Engineer: The target is Regulator of G-protein signaling 1 from Percomorphaceae: MAPVDDVMAWGESLDQLLECKTGQLVFEEFLRTEYSEENLLFWLACEDFKKITSETEMTVAAKRIYTEFVQVDALRQINIDCVTREEISENLSQPGPNCFDRAQRLIYSLMENDCYPRFLKSEIYQTLLEQAEQQ

The starting minibinder is: DEEVAREVIAVAEELGGPDYVPFLRSIIADIDEDERRAPEEGSPAGERKAETLWEILAIYLRFGLRERAERNQ

A model of the two together, with the target as the first chain:
């Protein structure tokens, strides 16, 4: 897995970028400069949430995700509609693995249509591409 | 800031990322060359590239530290 192949794959789709751990870290840094890293952090937390098999652990994780990203005064509040927020709130006491799926899809679409195109034009991605091609 | 650069390489080598070692060494080499340039020879574009290269190194250091933490679980 050469760095050139990784960096080029990131430019093919947001799915490819998020599939790569190094890609996630680079994209997170870009989003931090844009003051929107909460979108990626939420998306990743939802991916980890789906892997939880214990119902007790899932309930704890759901409450943490809600407190950090979803509730009205959350420190890293994501931009979702009030109906979606209320649906999550109603399910917190007994969350299923799909508890955050709608919000996760909305946030993915937000990144794909806005931040991801800007990332591809950013100095960090272009410099990485240049450096990888020197190999 | 050669000590930071060496730490990044050491972390990458420790975590079994050999494909990234030549890549990171090339970044370090470009930073070192830029730091040797006389200040009067510097340009705004060159200064921006050097800042971006340092940012990239910091990202890979964070990556290596995160991989180390996951391995300890």
């Amino acid at each position: 897995m050469a760095p050139v192949d990784d960096v080029m794959a990131w430019g093919e789709s947001l799915d490819q970028l998020l599939e790569c751990k190094t890609g996630q870290l680079v994209f997170e840094e870009f989003l931090r400069t844009e003051y929107s890293e909460e979108n990626l952090l939420f998306w990743l937390a939802c991916e980890d949430f789906k892997k939880i098999t214990s119902e007790t652990e899932m309930t704890v994780a759901a409450k943490r995700i809600y407190t950090e990203f979803v509730q009205v005064d959350a420190l890293r509040q994501i931009n979702i509609d009030c109906v979606t927020r209320e649906e999550i709130s109603e399910n917190l006491s007994q969350p299923g693995p799909n508890c955050f799926d709608r919000a996760q899809r909305l946030i993915y679409s937000l990144m794909e249509n806005d931040c991801y195109p800007r990332f591809l034009k950013s100095e960090i991605y272009q410099t990485l591409l240049e450096q990888a091609e020197q190999q | 800031d050669e000590e930071v650069a060496r730490e990044v390489i050491a972390v990458a080598e420790e975590l079994g990322g050999p494909d990234y070692v030549p890549f990171l060494r090339s970044i370090i080499a470009d930073i070192d060359e830029d730091e040797r340039r006389a200040p009067e020879e510097g340009s705004p574009a060159g200064e921006r590239k050097a800042e971006t290269l340092w940012e990239i190194l910091a990202i890979y250091l964070r990556f290596g530290l995160r991989e180390r933490a996951e391995r300890n679980q």

Analyst: Every structure and outcome here reflects a computed view of the interface, not a laboratory measurement.

Engineer: Should the binder substitutions I59E and R66E go forward together?

Analyst: No; they are predicted to undermine binding, so the starting design remains the incumbent. On binder helix 3, I59 rests against target L25, V26 and E29, while R66 grazes target L25 and E28. The variant has no reliable placement. Two new negative charges near target glutamates may be repelled, though neither substitution can be blamed alone.

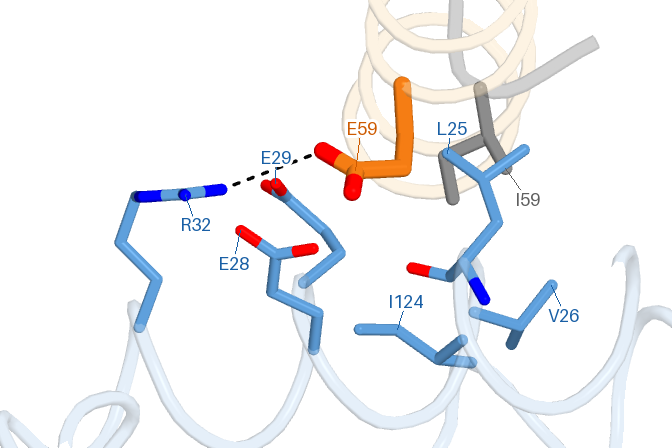
I59E near target L25, V26 and E29, with the old side chain gray, the new one orange and target residues blue. Each close-up shows one of several predicted models, with close polar atoms joined by dashes; some don't hold up in repeat predictions, and the text doesn't count them.

Engineer: Does S26Y make this a weaker binder?

Analyst: Yes, a weaker one in the prediction. S26, on binder helix 2, hydrogen-bonds to target Q131 and Q135, and with tyrosine the docking becomes uncertain. Tyrosine also has a hydroxyl, but its ring probably holds that group too far out to make the same bonds.

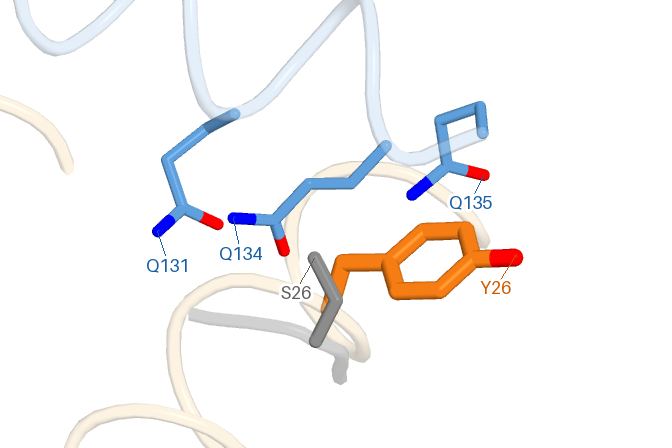
S26Y laid onto the earlier design's pose, beside target Q131, Q134 and Q135.

Engineer: Might the P22R variant bind more poorly?

Analyst: No; it is expected to bind far better, and it becomes the incumbent. Proline and arginine at this helix 2 position both just brush target Q135, so the contacts don't explain the gain. Proline lacks a backbone amide hydrogen, and replacing it may steady the helix.

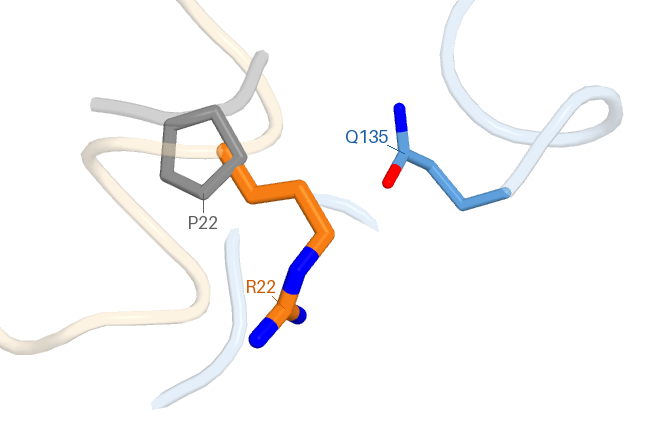
P22R beside target Q135.

Engineer: Should I59V with F63L go into affinity maturation?

Analyst: No; the pair lowers predicted binding. On binder helix 3, V59 keeps target L25 and V26 but loses E29, and L63 keeps target T22 and L25 but loses the phenylalanine's contact with K21. Both replacements are hydrophobic but smaller, so they plausibly cover less of this surface.

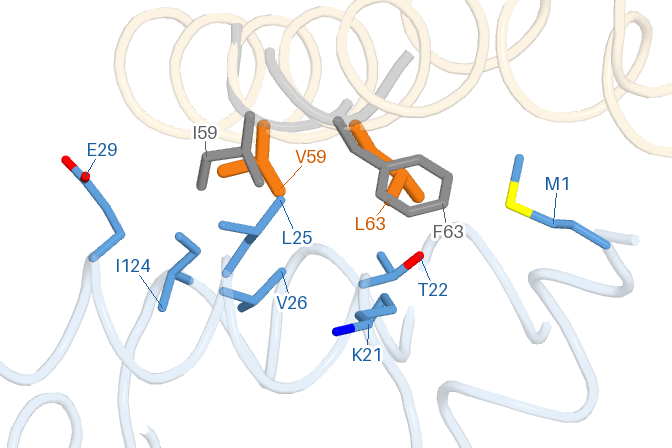
I59V and F63L among target K21, T22, L25, V26 and E29.

Engineer: Can you tell me whether I59R weakens the binder?

Analyst: Yes, its modelled binding is far weaker. Isoleucine's packing against target L25, V26 and E29 gives way to an uncertain placement. A positive charge might seem suited to target E29, but the leucine and valine beside it appear to call for a nonpolar partner.

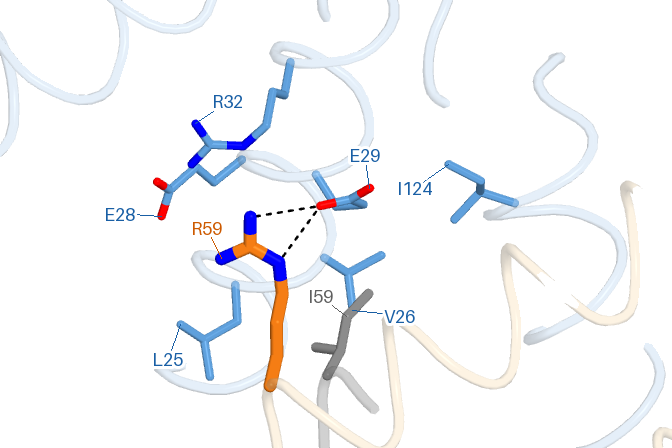
I59R near target L25, V26, E28, E29 and R32.

Engineer: Would you expect poorer binding from K49Y?

Analyst: Yes, much poorer binding is expected. K49, on binder helix 3, forms a salt bridge with target E130, and the variant finds no dependable binding position. Tyrosine cannot supply that positive charge, and its rigid ring may also fit badly where a flexible lysine sits.

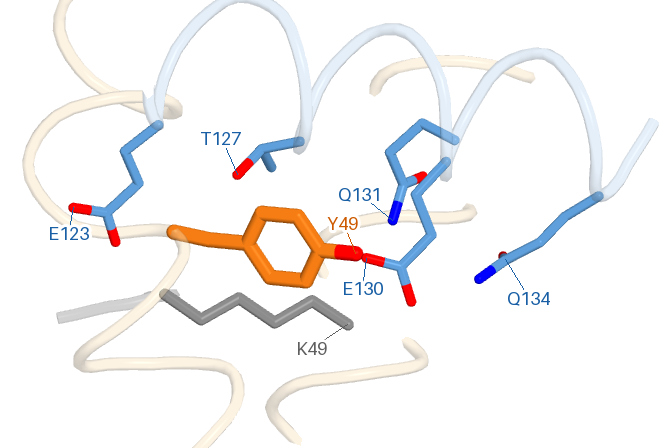
K49Y laid onto the earlier design's pose, near target T127, E130 and Q131.

Engineer: Should D19W and I56N be carried forward?

Analyst: No; together they are predicted to undermine binding severely. D19, on binder helix 2, has no lasting target contact, whereas I56, on helix 3, nestles against target I124, T127 and L128. No convincing complex emerges. A polar amide in that largely hydrophobic patch is a likely cause, though the tryptophan's effect isn't separated out.

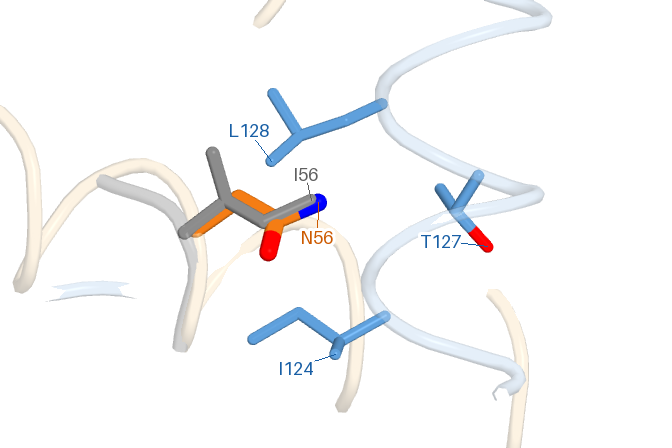
I56N laid onto the earlier design's pose, against target I124, T127 and L128.

Engineer: Does I59V on its own make a weaker binder?

Analyst: Not weaker, just about equivalent in the prediction, so the incumbent keeps I59. Here valine reaches target L25, V26 and E29, as isoleucine does. That suggests the earlier pair suffers from F63L, or from shrinking both side chains at once.

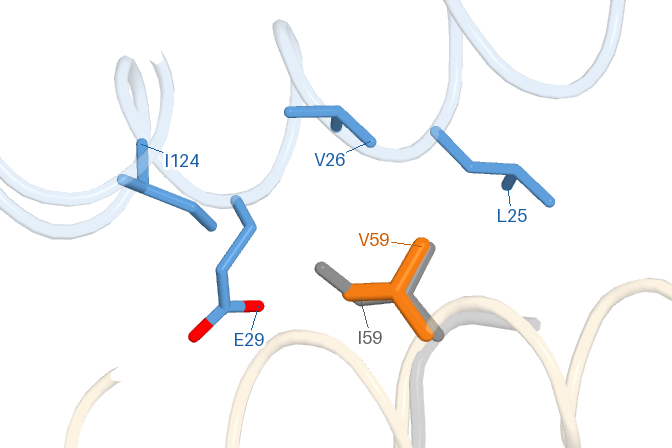
I59V against target L25, V26 and E29.

Engineer: Might E70D bind the target more poorly?

Analyst: No; similar binding is expected, and the incumbent stays. E70, on binder helix 3, only skims target K21, and the shorter aspartate makes no consistent contact. That marginal interaction seems to contribute little.

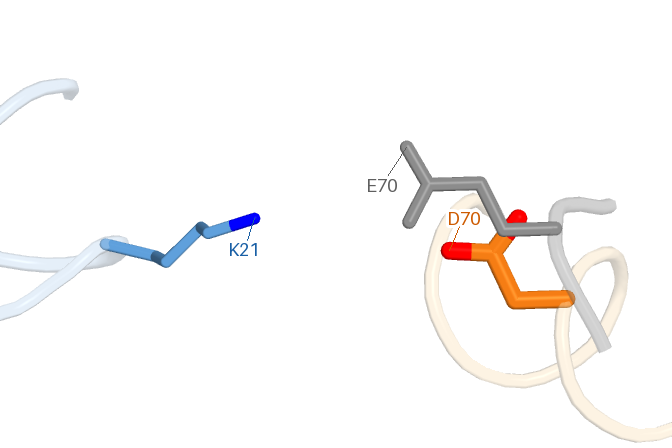
E70D near target K21.

Engineer: Should R22F go into affinity maturation?

Analyst: No; it reduces predicted binding. Phenylalanine loses arginine's faint touch on target Q135, although binder D19 gains contact with target A2. The contacts explain little here. Since neither residue is proline, arginine seems to offer something beyond proline's removal, perhaps a polar side chain suited to the interface rim.

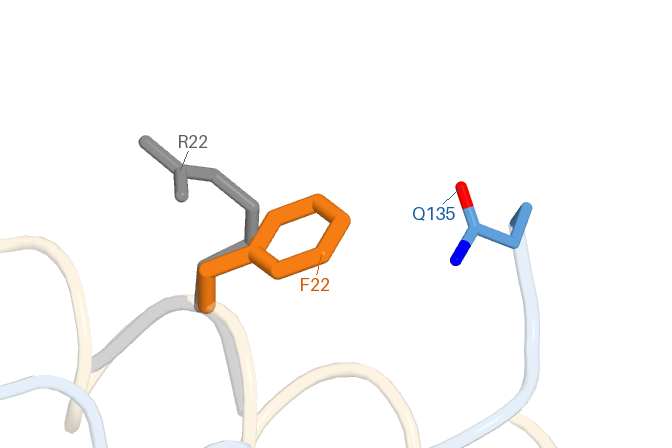
R22F beside target Q135.

Engineer: Is the binder weaker with Y20M?

Analyst: Not weaker; it is predicted to be stronger, in fact, and becomes the incumbent. Y20, on binder helix 2, contacts target P3 and D6 in the starting design but has no steady partner once R22 is present. Methionine settles against target P3, perhaps because its flexible, nonpolar chain adapts to the proline ring.

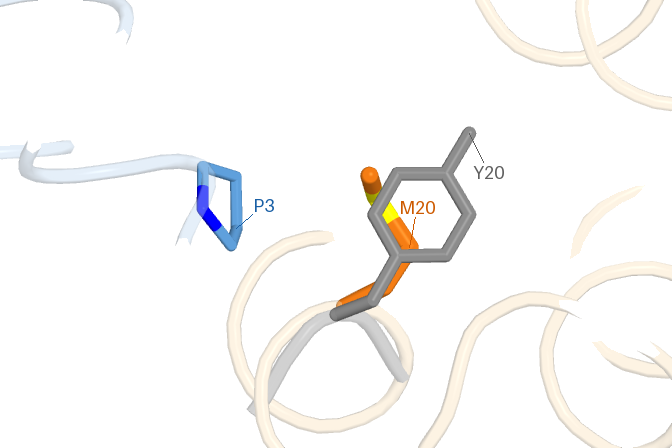
Y20M beside target P3.

Engineer: Might D30Y be expected to bind more poorly?

Analyst: Yes, far poorer binding is expected. D30, on binder helix 2, hydrogen-bonds to target Q131, which tyrosine only grazes. Binder D19 and S26 gain packing against target P3 and Q135, but binder I56, I59 and Y60 lose target T127, V26 and T22, respectively. The bulky ring may both remove a bond and unseat helix 3.

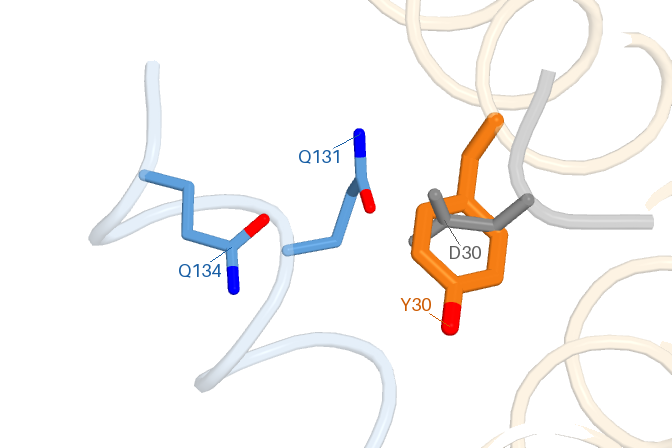
D30Y near target Q131 and Q134.

Engineer: Should F23W go forward?

Analyst: No; it is predicted to weaken binding greatly. F23, on binder helix 2, lies against target P3, L128, Q131, A132 and Q135. Tryptophan retains only P3 and L128 of these, and binder F63 loses target T22. The site seems to fit a single ring better than a larger fused one.

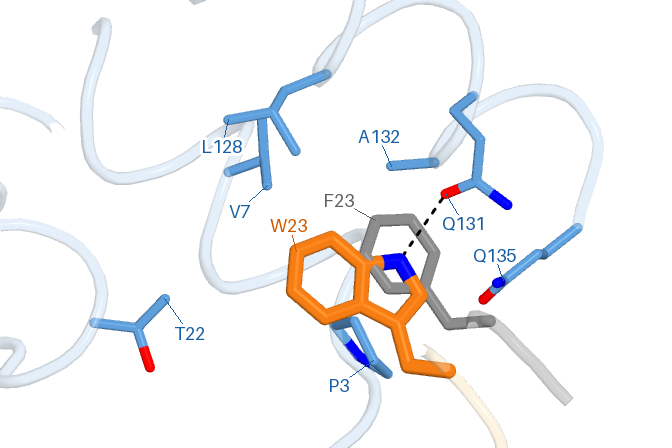
F23W among target P3, L128, Q131, A132 and Q135.

Engineer: Do P39H and R66I together make a weaker binder?

Analyst: No, a stronger one as modelled, and both join the incumbent. Binder position 39, on helix 2, has no steady target contact either way. R66 only brushes target L25, whereas I66 packs against target K21 and L25, and binder R62 gains a salt bridge to target E28. Added hydrophobic packing is a plausible reason, but neither substitution is tested alone.

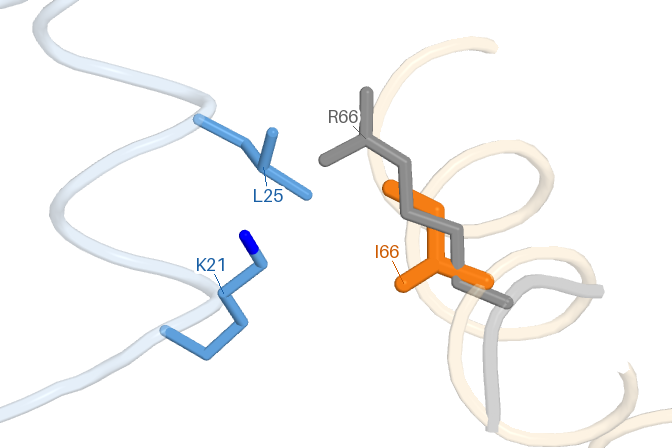
R66I beside target K21 and L25.

Engineer: Would I59Q be expected to bind more poorly?

Analyst: Yes, predicted binding is much poorer. Glutamine hydrogen-bonds to the backbone of target L25 and contacts L25, E28 and E29, giving up V26. The binder shifts: its M20 trades target P3 for L25, its F23 loses target Q131 and gains T22 and V26, and its D19 leaves target A2. The new bond apparently cannot compensate for the disturbed packing.

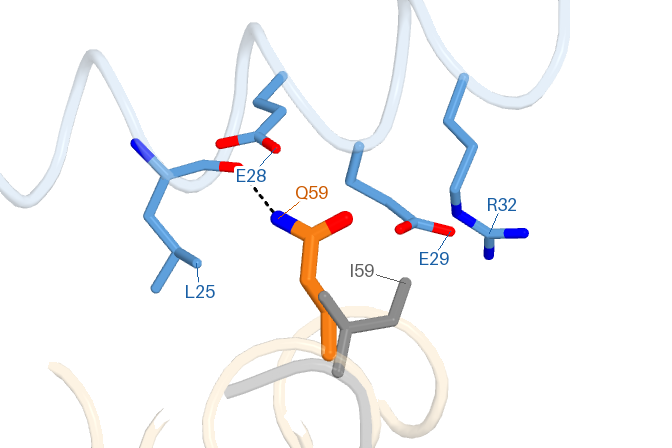
I59Q near target L25, E28 and E29, with the old binder laid onto the new pose.

Engineer: Does I56S belong in affinity maturation?

Analyst: No; computed binding drops sharply. Isoleucine lies against target I124, T127 and L128, while the serine variant cannot be placed with confidence. Serine is probably too small and polar for this patch, which supports the earlier suspicion about I56N.

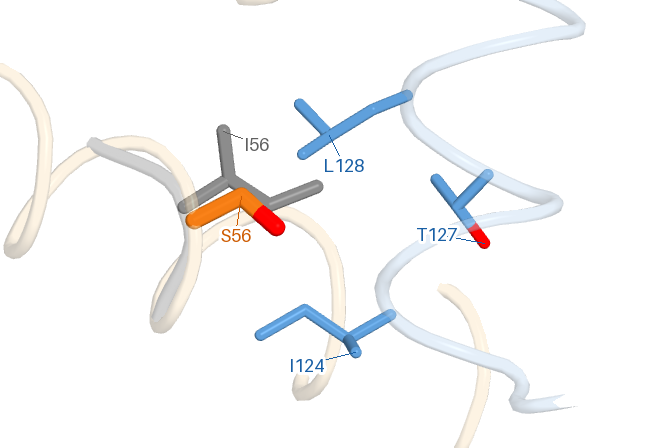
I56S beside target I124, T127 and L128.

Engineer: Can you tell me if D30S makes the binder weaker?

Analyst: Yes, far weaker by prediction. The binder adopts a different pose, in which its S30 hydrogen-bonds to target E29 instead of Q131. Serine may be too short to maintain the original bond, and it also lacks aspartate's charge.

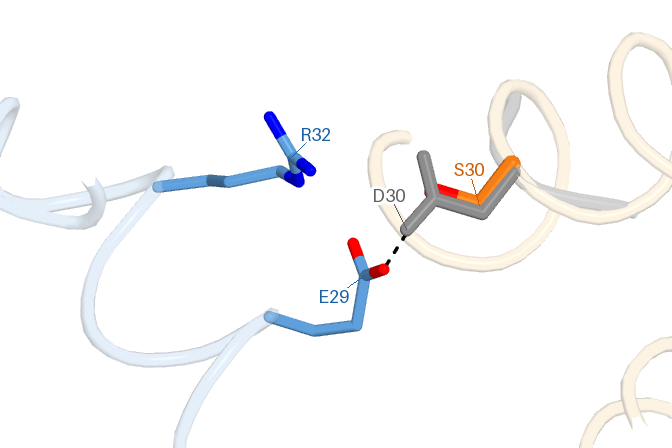
D30S near target E29 and R32, with the old binder laid onto the new pose.

Engineer: Might the D30N variant bind more poorly?

Analyst: Yes, much poorer binding is expected, with no trustworthy docking arrangement. Asparagine is nearly aspartate's size but neutral. With tyrosine and serine also faring badly, the inference is that the charged carboxylate matters, perhaps as a strong hydrogen-bond acceptor for target Q131.

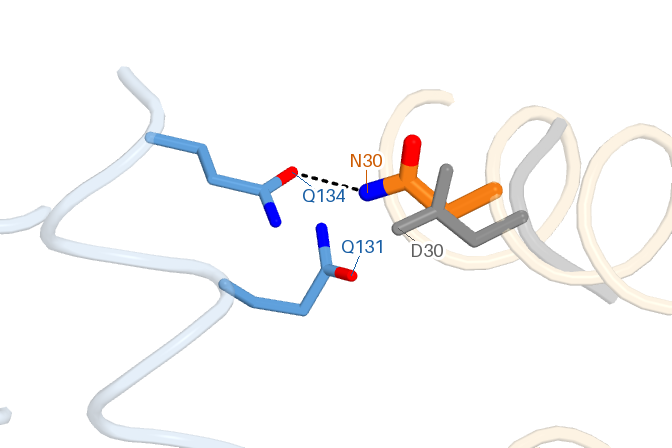
D30N near target Q131 and Q134.

Engineer: Should I27H and R62A go forward together?

Analyst: No; they are predicted to undermine binding badly, and the placement becomes uncertain. I27, on binder helix 2, leans on target Q131. R62, on helix 3, lies against target L25 and pairs with E28, despite the like charge of target R32 nearby. Histidine adds polarity and alanine cannot form the salt bridge, so either or both could be responsible.

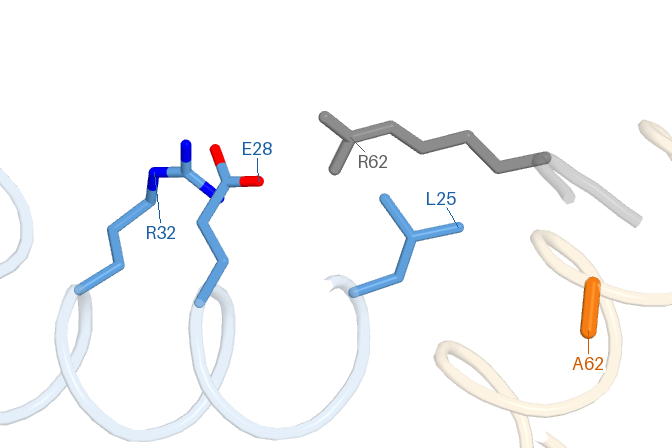
R62A laid onto the earlier design's pose, near target L25, E28 and R32.

Engineer: Which design is best overall?

Analyst: The incumbent carrying Y20M, P22R, P39H and R66I, which has a confidently modelled interface and far better predicted binding than the start. Its sequence is: DEEVAREVIAVAEELGGPDMVRFLRSIIADIDEDERRAHEEGSPAGERKAETLWEILAIYLRFGLIERAERNQ

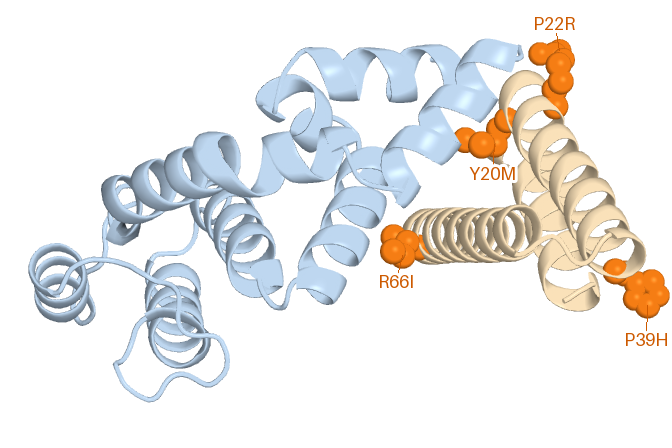
The whole final complex, with the target pale blue, the binder pale orange and side chains that differ from the start as orange spheres.

Engineer: What does this target want from a binder?

Analyst: The predictions favor closely fitted hydrophobic side chains along two binder helices. Position 23 suits phenylalanine against target P3, L128, Q131 and A132. Position 56 suits isoleucine against target I124, T127 and L128, and position 59 takes isoleucine or valine against target L25, V26 and E29. Binder M20 adds packing on target P3. Binder F63 and I66 cover target K21 and L25, though their support comes from paired substitutions.

Around that core, they favor specific polar partners: binder D30 for target Q131, binder S26 for target Q131 and Q135, and binder K49 for target E130. Binder R22 is preferred for reasons the contacts leave unclear, and binder I27 and R62 are best kept, although their separate contributions are unknown.

On the binder, the predictions argue against polar or charged residues at 59, polar ones at 56, proline at 22, tryptophan at 23, tyrosine at 26 or 49, and giving up the carboxylate at 30.